Mutating a minibinder against a Yersinia type III secretion protein

The target, a type III secretion protein from the Yersinia pseudotuberculosis complex: GGGSWVCRFYQGKHRGVEVELPHGRCVFGSDPLQSDIVLSDSEIAPVHLVLMVDEEGIRLTDSAEPLLQEGLPVPLGTLLRAGSCLEVGFLLWTFVAVGQPLPETLQVPTQRKEPTDRLPRSR

The starting 88-residue minibinder: MKIVVFDEATGEEFVFDVAEVDRQPPRRRPPAVIEARQAEDDDGRPTVSIQARNPETGATATYFLSADGELSVISQSGGFRVRLRPDQ

In silico complex, binder last:
């Protein structure tokens, strides 16, 4: 019923897979002993993303790389926006309430940071 | 090649032919609801995922068959099992 969430992955071995997320602490990762949602791409850390899931939404608890929401890093504890483009390194995903359509594609922001006075470090 | 999902609560088997899986409506044999979907990995190679639920027991599972033919469990809570079965 209401308050349940479904996610979809948009990159990697599991592109297009949809998974209903369990309530409570929910771990995405490559280690099946530590993860509730097991993703086996080599770019996925053993414990890659830790979420807290309830009927109100999904909060970021921890991550192996910064979580970008629409291209901007968000702090731990943030209530994530349903339908938003979420990136944690290689992991590209979103979620919606069960019964709502998942986006067919995600628009990944390409200008997430302001340019500096210098080119990116190349040495 | 077939994917067989077994619901431990009911003793029912659900059999999916890997070559014919598409985005068909969920198969319903109450209390269980099982949906198989075909997708493509980043290289455009076909994959299959299966979502299973039994609302009477609360069991859920998501199974994945990779383009290389490896069956894995993405997520499972409760009494479903999965296996591959070769064609005759």
């Amino acid at each position: 019923g209401g308050g349940s969430w479904v996610c979809r992955f948009y990159q990697g071995k599991h592109r297009g897979v949809e998974v209903e997320l369990p309530h409570g602490r929910c771990v995405f990762g490559s280690d099946p002993l530590q993860s509730d949602i097991v993703l086996s791409d080599s770019e996925i850390a053993p414990v890659h993303l830790v979420l807290m899931v309830d009927e109100e939404g999904i909060r970021l608890t921890d991550s192996a790389e910064p979580l970008l929401q629409e291209g901007l890093p968000v702090p731990l504890g943030t209530l994530l926006r349903a339908g938003s483009c979420l990136e944690v390194g290689f992991l590209l995903w979103t979620f919606v309430a069960v019964g709502q359509p998942l986006p067919e594609t995600l628009q990944v922001p390409t200008q997430r940071k302001e340019p500096t006075d210098r080119l990116p470090r190349s040495r | 090649m077939k994917i067989v999902v077994f619901d431990e609560a009911t003793g029912e088997e659900f059999v999916f032919d890997v070559a014919e899986v598409d985005r068909q409506p969920p198969r319903r044999r109450p209390p269980a609801v099982i949906e198989a979907r075909q997708a493509e990995d980043d290289d455009g190679r076909p994959t299959v995922s299966i979502q299973a639920r039994n609302p009477e027991t609360g069991a859920t599972a998501t199974y994945f068959l990779s383009a290389d033919g490896e069956l894995s469990v993405i997520s499972q809570s409760g009494g479903f099992r999965v296996r591959l079965r070769p064609d005759q």

The site centres on the target's G16–E20 strand and the loop before it, Q11–R15, with I37 and V38 on another strand nearby. Charged side chains surround the hydrophobic V17 and V19, and several backbone groups are available for hydrogen bonding. The binder meets this surface mainly with strands 4 to 7.

All structures and effects here are computational predictions judged at the interface, not measurements. Each mutant is made from, and compared with, the incumbent, the best design so far. Mutated positions always belong to the binder.

1. S66D leaves predicted affinity about the same. On strand 6, serine only grazes the target's K13, while aspartate forms a salt bridge with it. Exposed ion pairs often do little more than repay the water they displace, which may apply here. The starting design remains the incumbent.

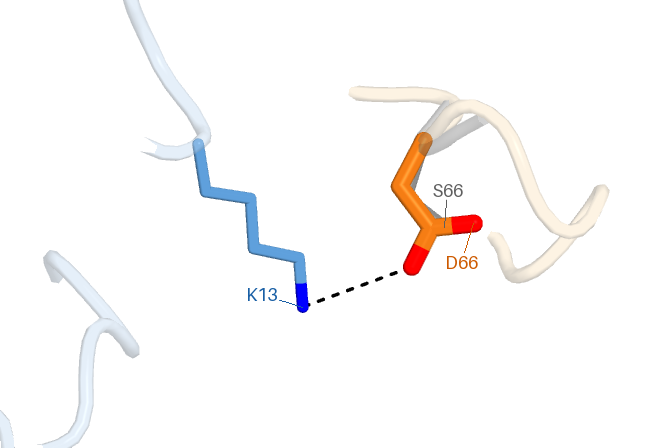
S66D beside the target's K13, with the old side chain gray, the new one orange and target residues blue. Throughout, dashed lines are the polar contacts of just the one model drawn; a bond that most other predictions lack is treated as absent in the text.

2. D42P is predicted to bind far worse. The loop aspartate rests against the target's Q11 and G12 and hydrogen-bonds to the G12 backbone. Proline keeps only the G12 contact, and the binder's neighbouring D41 loses the target's K13. The missing hydrogen bond and a stiffer loop are plausible causes.

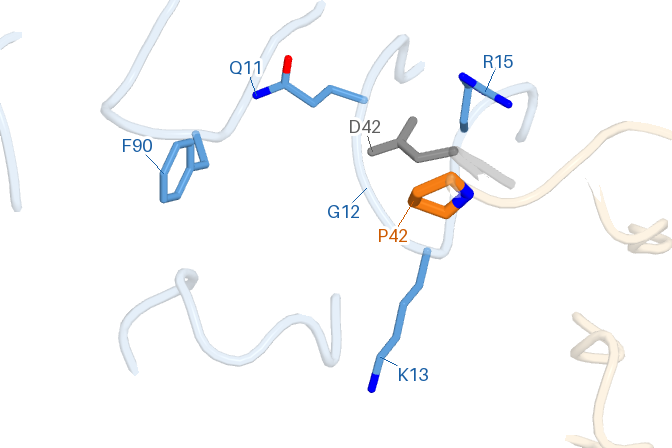
D42P with the target's Q11, G12, K13, R15 and F90.

3. D42Y brings a large predicted loss. The mutant cannot be placed reliably on the target, so its contacts are unknown. A second loss at this position suggests that the small, polar aspartate particularly suits the Q11–G12 turn.

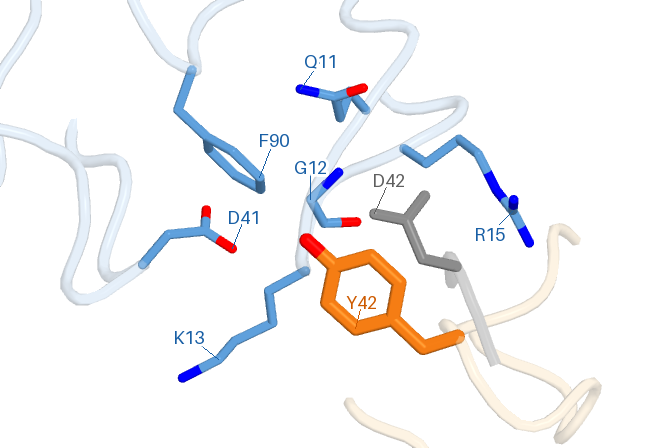
D42Y with target residues including Q11, G12, K13 and R15.

4. S66P is predicted to diminish binding sharply, and yields no trustworthy bound structure. The serine's faint contact with the target's K13 seems too little to explain this. More likely, proline distorts strand 6, since it restricts the backbone and lacks an amide hydrogen.

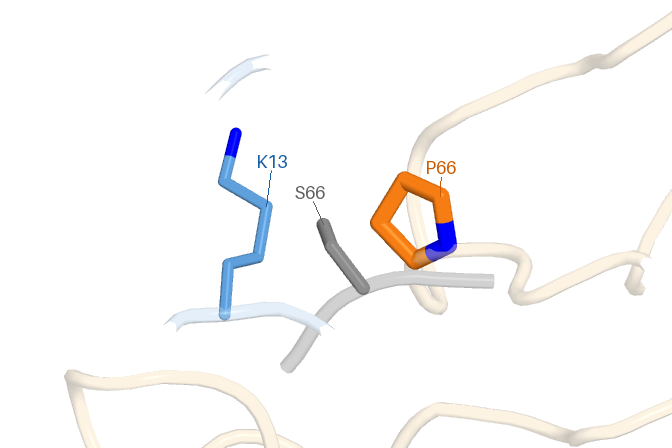
S66P near the target's K13, with the mutant laid onto the earlier design's pose.

5. With E40G, D42W and R53K, predicted affinity decreases. Glycine on strand 4 gives up a salt bridge and a backbone hydrogen bond to the target's R15. Tryptophan lies against G12 and R15 but lacks the aspartate's bond to G12, while lysine on strand 5 preserves the salt bridge to E20. The binder's D41, S49 and Q51 also lose contacts, so the cost cannot be assigned to one mutation.

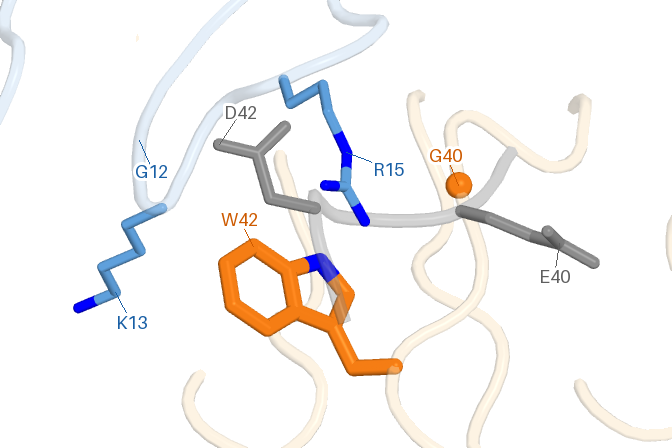
D42W and E40G with the target's G12, K13 and R15, the old binder laid onto the new pose.

6. Q51D, V73A and V82S together give a large predicted loss. The binder docks differently, and position 51 loses its hydrogen bond to the target's E18 backbone. A73 now skims K13, R15 and V17 instead of V38, and the formerly unengaged position 82 pairs backbones with E18. Repulsion between the new aspartate and the acidic E18 and E20 could contribute, but is not tested alone.

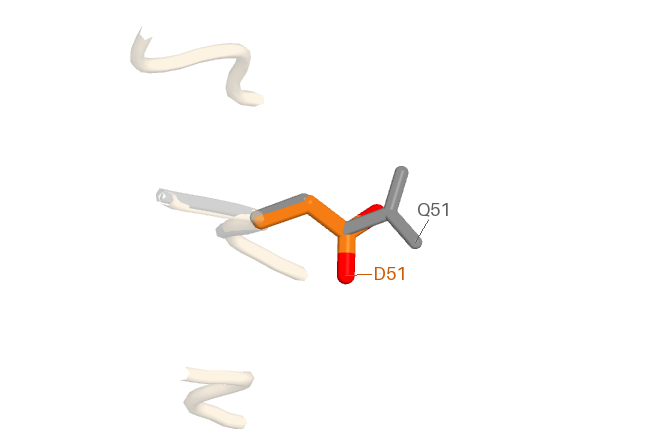
Q51D, with the old binder laid onto the new pose and no target residue close enough to draw.

7. S75R makes no appreciable difference to predicted binding. Serine on strand 7 sits loosely by the target's V19, D36 and I37. Arginine reaches across V19, P22 and I37 and hydrogen-bonds to the E20 backbone. Ordering such a flexible side chain may offset the added contact, and the mutation is not kept.

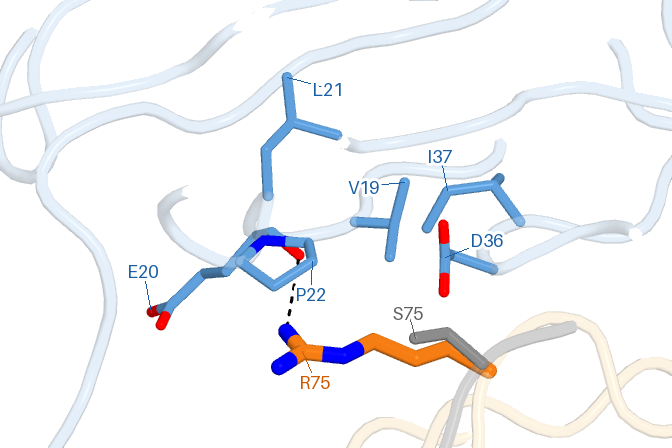
S75R among the target's V19, E20, L21, P22, D36 and I37.

8. Combining E40G, D41N and F64Q lowers predicted affinity steeply. On strand 4, glycine leaves the target's R15, and asparagine retains only a trace of the aspartate's hold on K13 and R15. On strand 6, glutamine still meets V17 but swaps the ring's packing against K13 and H14 for hydrogen bonds. The binder's D42 abandons Q11 and G12 for a salt bridge to R15. The new polar contacts apparently cannot replace the original fit around this loop.

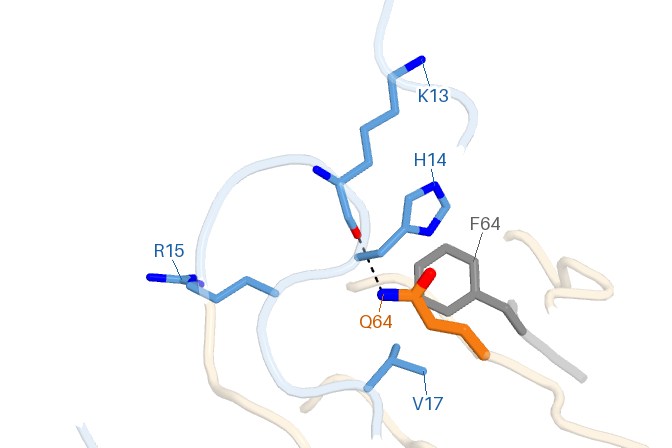
F64Q with the target's K13, H14, R15 and V17.

9. F64S is predicted to bind worse. Phenylalanine nestles against the target's K13, H14 and V17, whereas serine makes no lasting contact. The binder shifts, its R37 loses a salt bridge to E18, and its D41 releases K13 and R15. This single mutation suggests that the ring both covers nonpolar surface and keeps other contacts aligned.

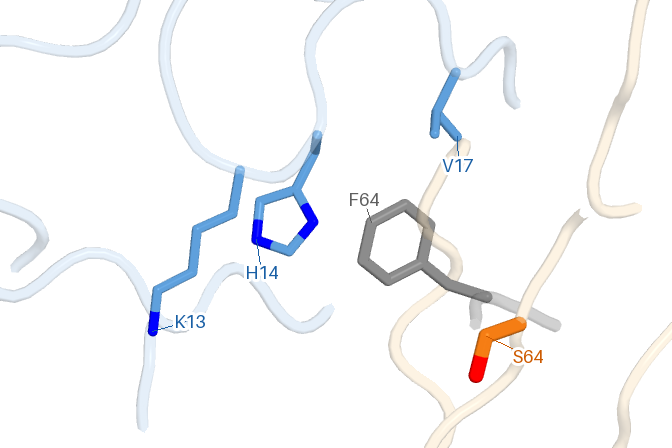
F64S with the target's K13, H14 and V17.

10. D41P causes a large predicted loss. Aspartate lies against the target's K13 and makes a backbone hydrogen bond with R15, and proline does neither. The binder's E40 gains packing against R15, but its D42 comes away from Q11 and G12. Proline probably bends the end of strand 4 out of position.

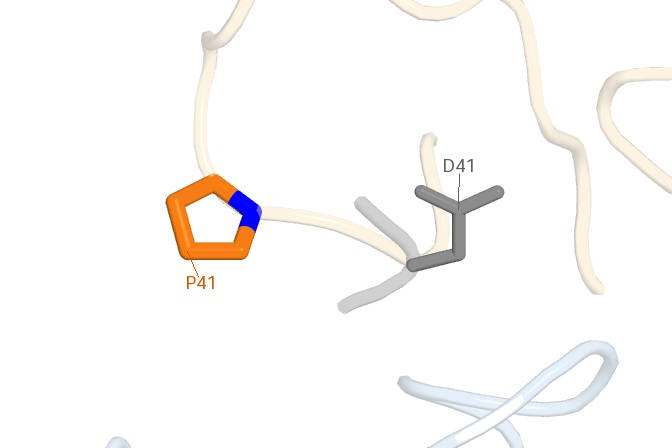
D41P, with the old binder laid onto the new pose and no target residue close enough to draw.

11. Q51N is predicted to boost binding. Both amides hydrogen-bond from strand 5 to the target's E18 backbone, so the contacts alone do not explain the gain. Asparagine is one methylene shorter and may make the same bond with less loss of freedom. This mutant becomes the incumbent.

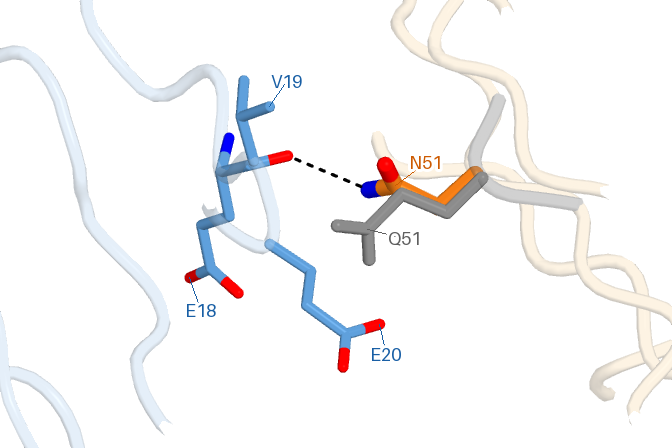
Q51N beside the target's E18, V19 and E20.

12. F64T, I74V and S75G are predicted to diminish binding greatly, leaving no dependable bound structure. In the incumbent, F64 covers the target's K13, H14 and V17, I74 touches H14 and pairs backbones with V38, and S75 hydrogen-bonds to the D36 backbone. Shrinking all three may hollow out the interface, though their separate effects are unknown.

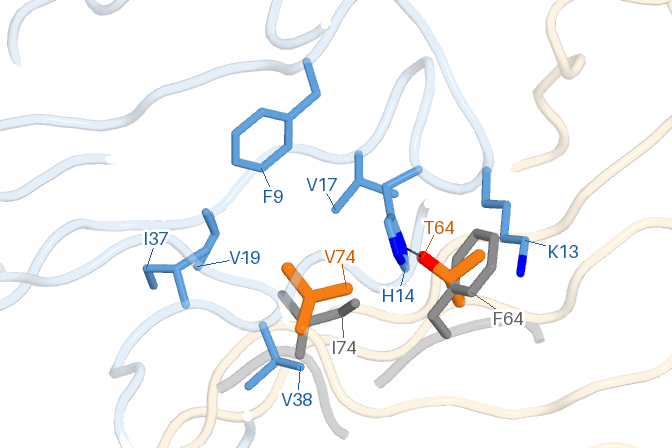
I74V and F64T with target residues including K13, H14, V17, I37 and V38.

13. With D42H, T47Q and I74L, the design is predicted to bind far worse. It adopts another orientation in which none of the new residues holds the target. Gone are position 42's contacts with Q11 and G12, strand 5's light touch on K13 and R15 through T47, and position 74's contacts with H14 and V38. This fits the earlier sensitivity of D42, but the other mutations could share the blame.

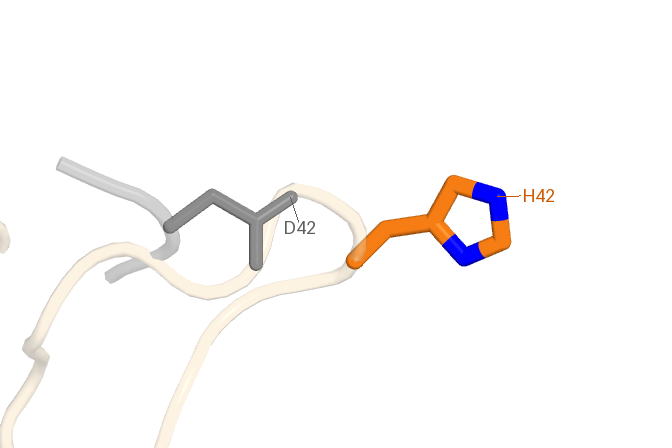
D42H, with the old binder laid onto the new pose and no target residue close enough to draw.

14. A39L, S77R and V82S produce a predicted gain. On strand 4, leucine extends the alanine's contact with the target's G16 onto the hydrophobic V17. On strand 7, arginine reaches P22, which serine did not engage. Position 82, on strand 8, stays clear of the target before and after. Added packing is a reasonable explanation, although no mutation is isolated, and all three join N51 in the new incumbent.

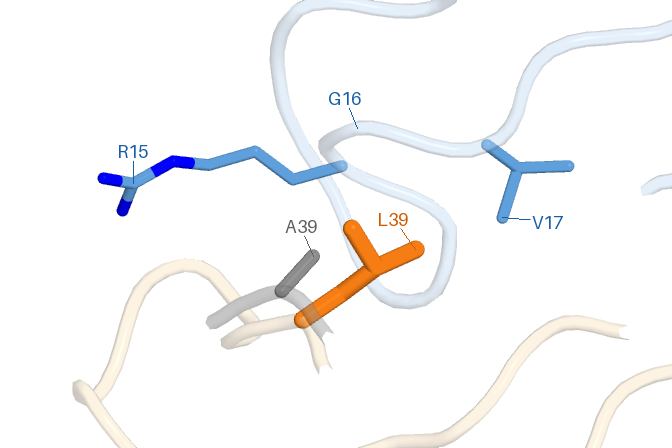
A39L against the target's R15, G16 and V17.

15. Predicted affinity decreases sharply with D41L, S49M and R53L. L41 loses the target's K13 and the backbone bond to R15. M49 on strand 5 spreads from V17 onto E18, while L53 trades a marginal contact with E20 for one with G1. The binder's I74 gains V17, but its R37 loses contacts with G16 and E18, and its D42 leaves Q11. Extra hydrophobic contact seems a poor exchange for this polar network.

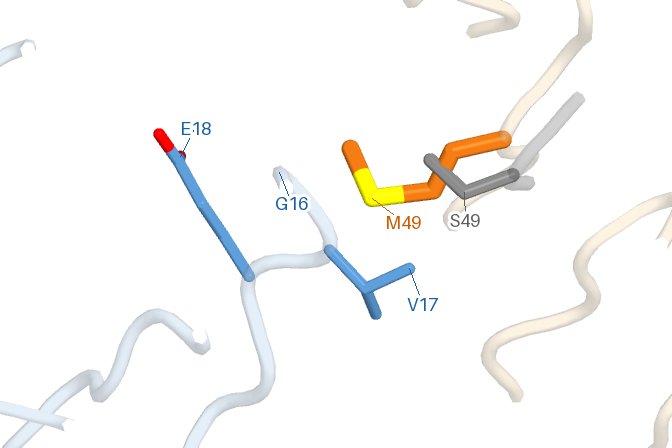
S49M beside the target's G16, V17 and E18.

16. E40Y, T60K and R77F are predicted to diminish binding. In the incumbent, E40 now only brushes the target's R15, and tyrosine does likewise. Lysine on strand 6 turns threonine's slight contact with E20 into a salt bridge, but phenylalanine loses the arginine's contact with P22. That loss may outweigh the new ion pair, though the effects cannot be separated.

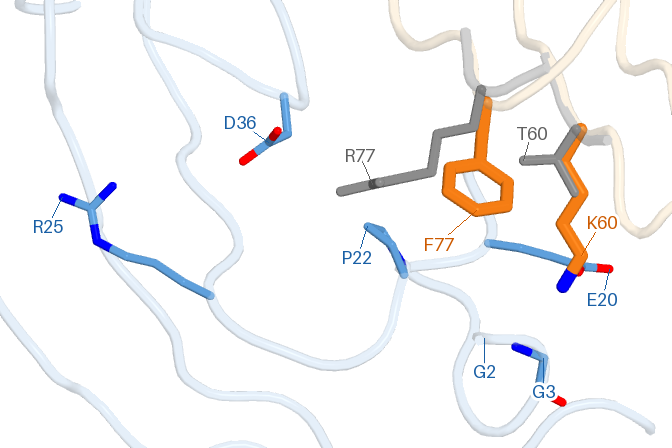
T60K and R77F with target residues including E20, P22, R25 and D36.

The best design overall is mutant 14, which carries A39L, Q51N, S77R and V82S. It is predicted to bind better than the start, and its interface is modelled with confidence.

Its sequence: MKIVVFDEATGEEFVFDVAEVDRQPPRRRPPAVIEARQLEDDDGRPTVSINARNPETGATATYFLSADGELSVISQRGGFRSRLRPDQ

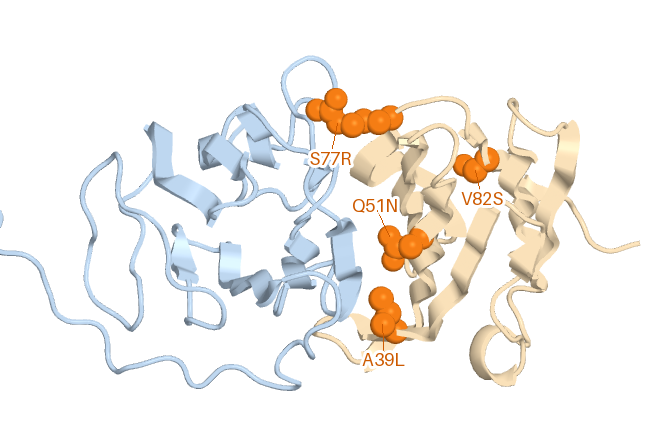
The final complex, with the target pale blue, the binder pale orange and the side chains that differ from the start as orange spheres.

The predictions favor a binder that grips the target's Q11–R15 loop and covers the adjoining strand. Aspartates at binder positions 41 and 42 hold the loop, and a large aromatic side chain at 64 lies against the target's K13, H14 and V17. A short, neutral amide at 51 suits the E18 backbone. Leucine at 39 and arginine at 77 extend coverage to V17 and P22, though they are supported only as part of a combination.

The modelled interface also uses the binder's R37 to pair with the target's E18, despite the like charge of the target's R8 nearby. The binder's S49 and T62 meet V17 and V19, while its I74 and S75 bond to the backbone at V38 and D36.

The predictions argue against replacing D41 or D42, shrinking F64, or putting proline at 41, 42 or 66. Extra contacts alone, as with aspartate at 66 or arginine at 75, bring no clear predicted benefit.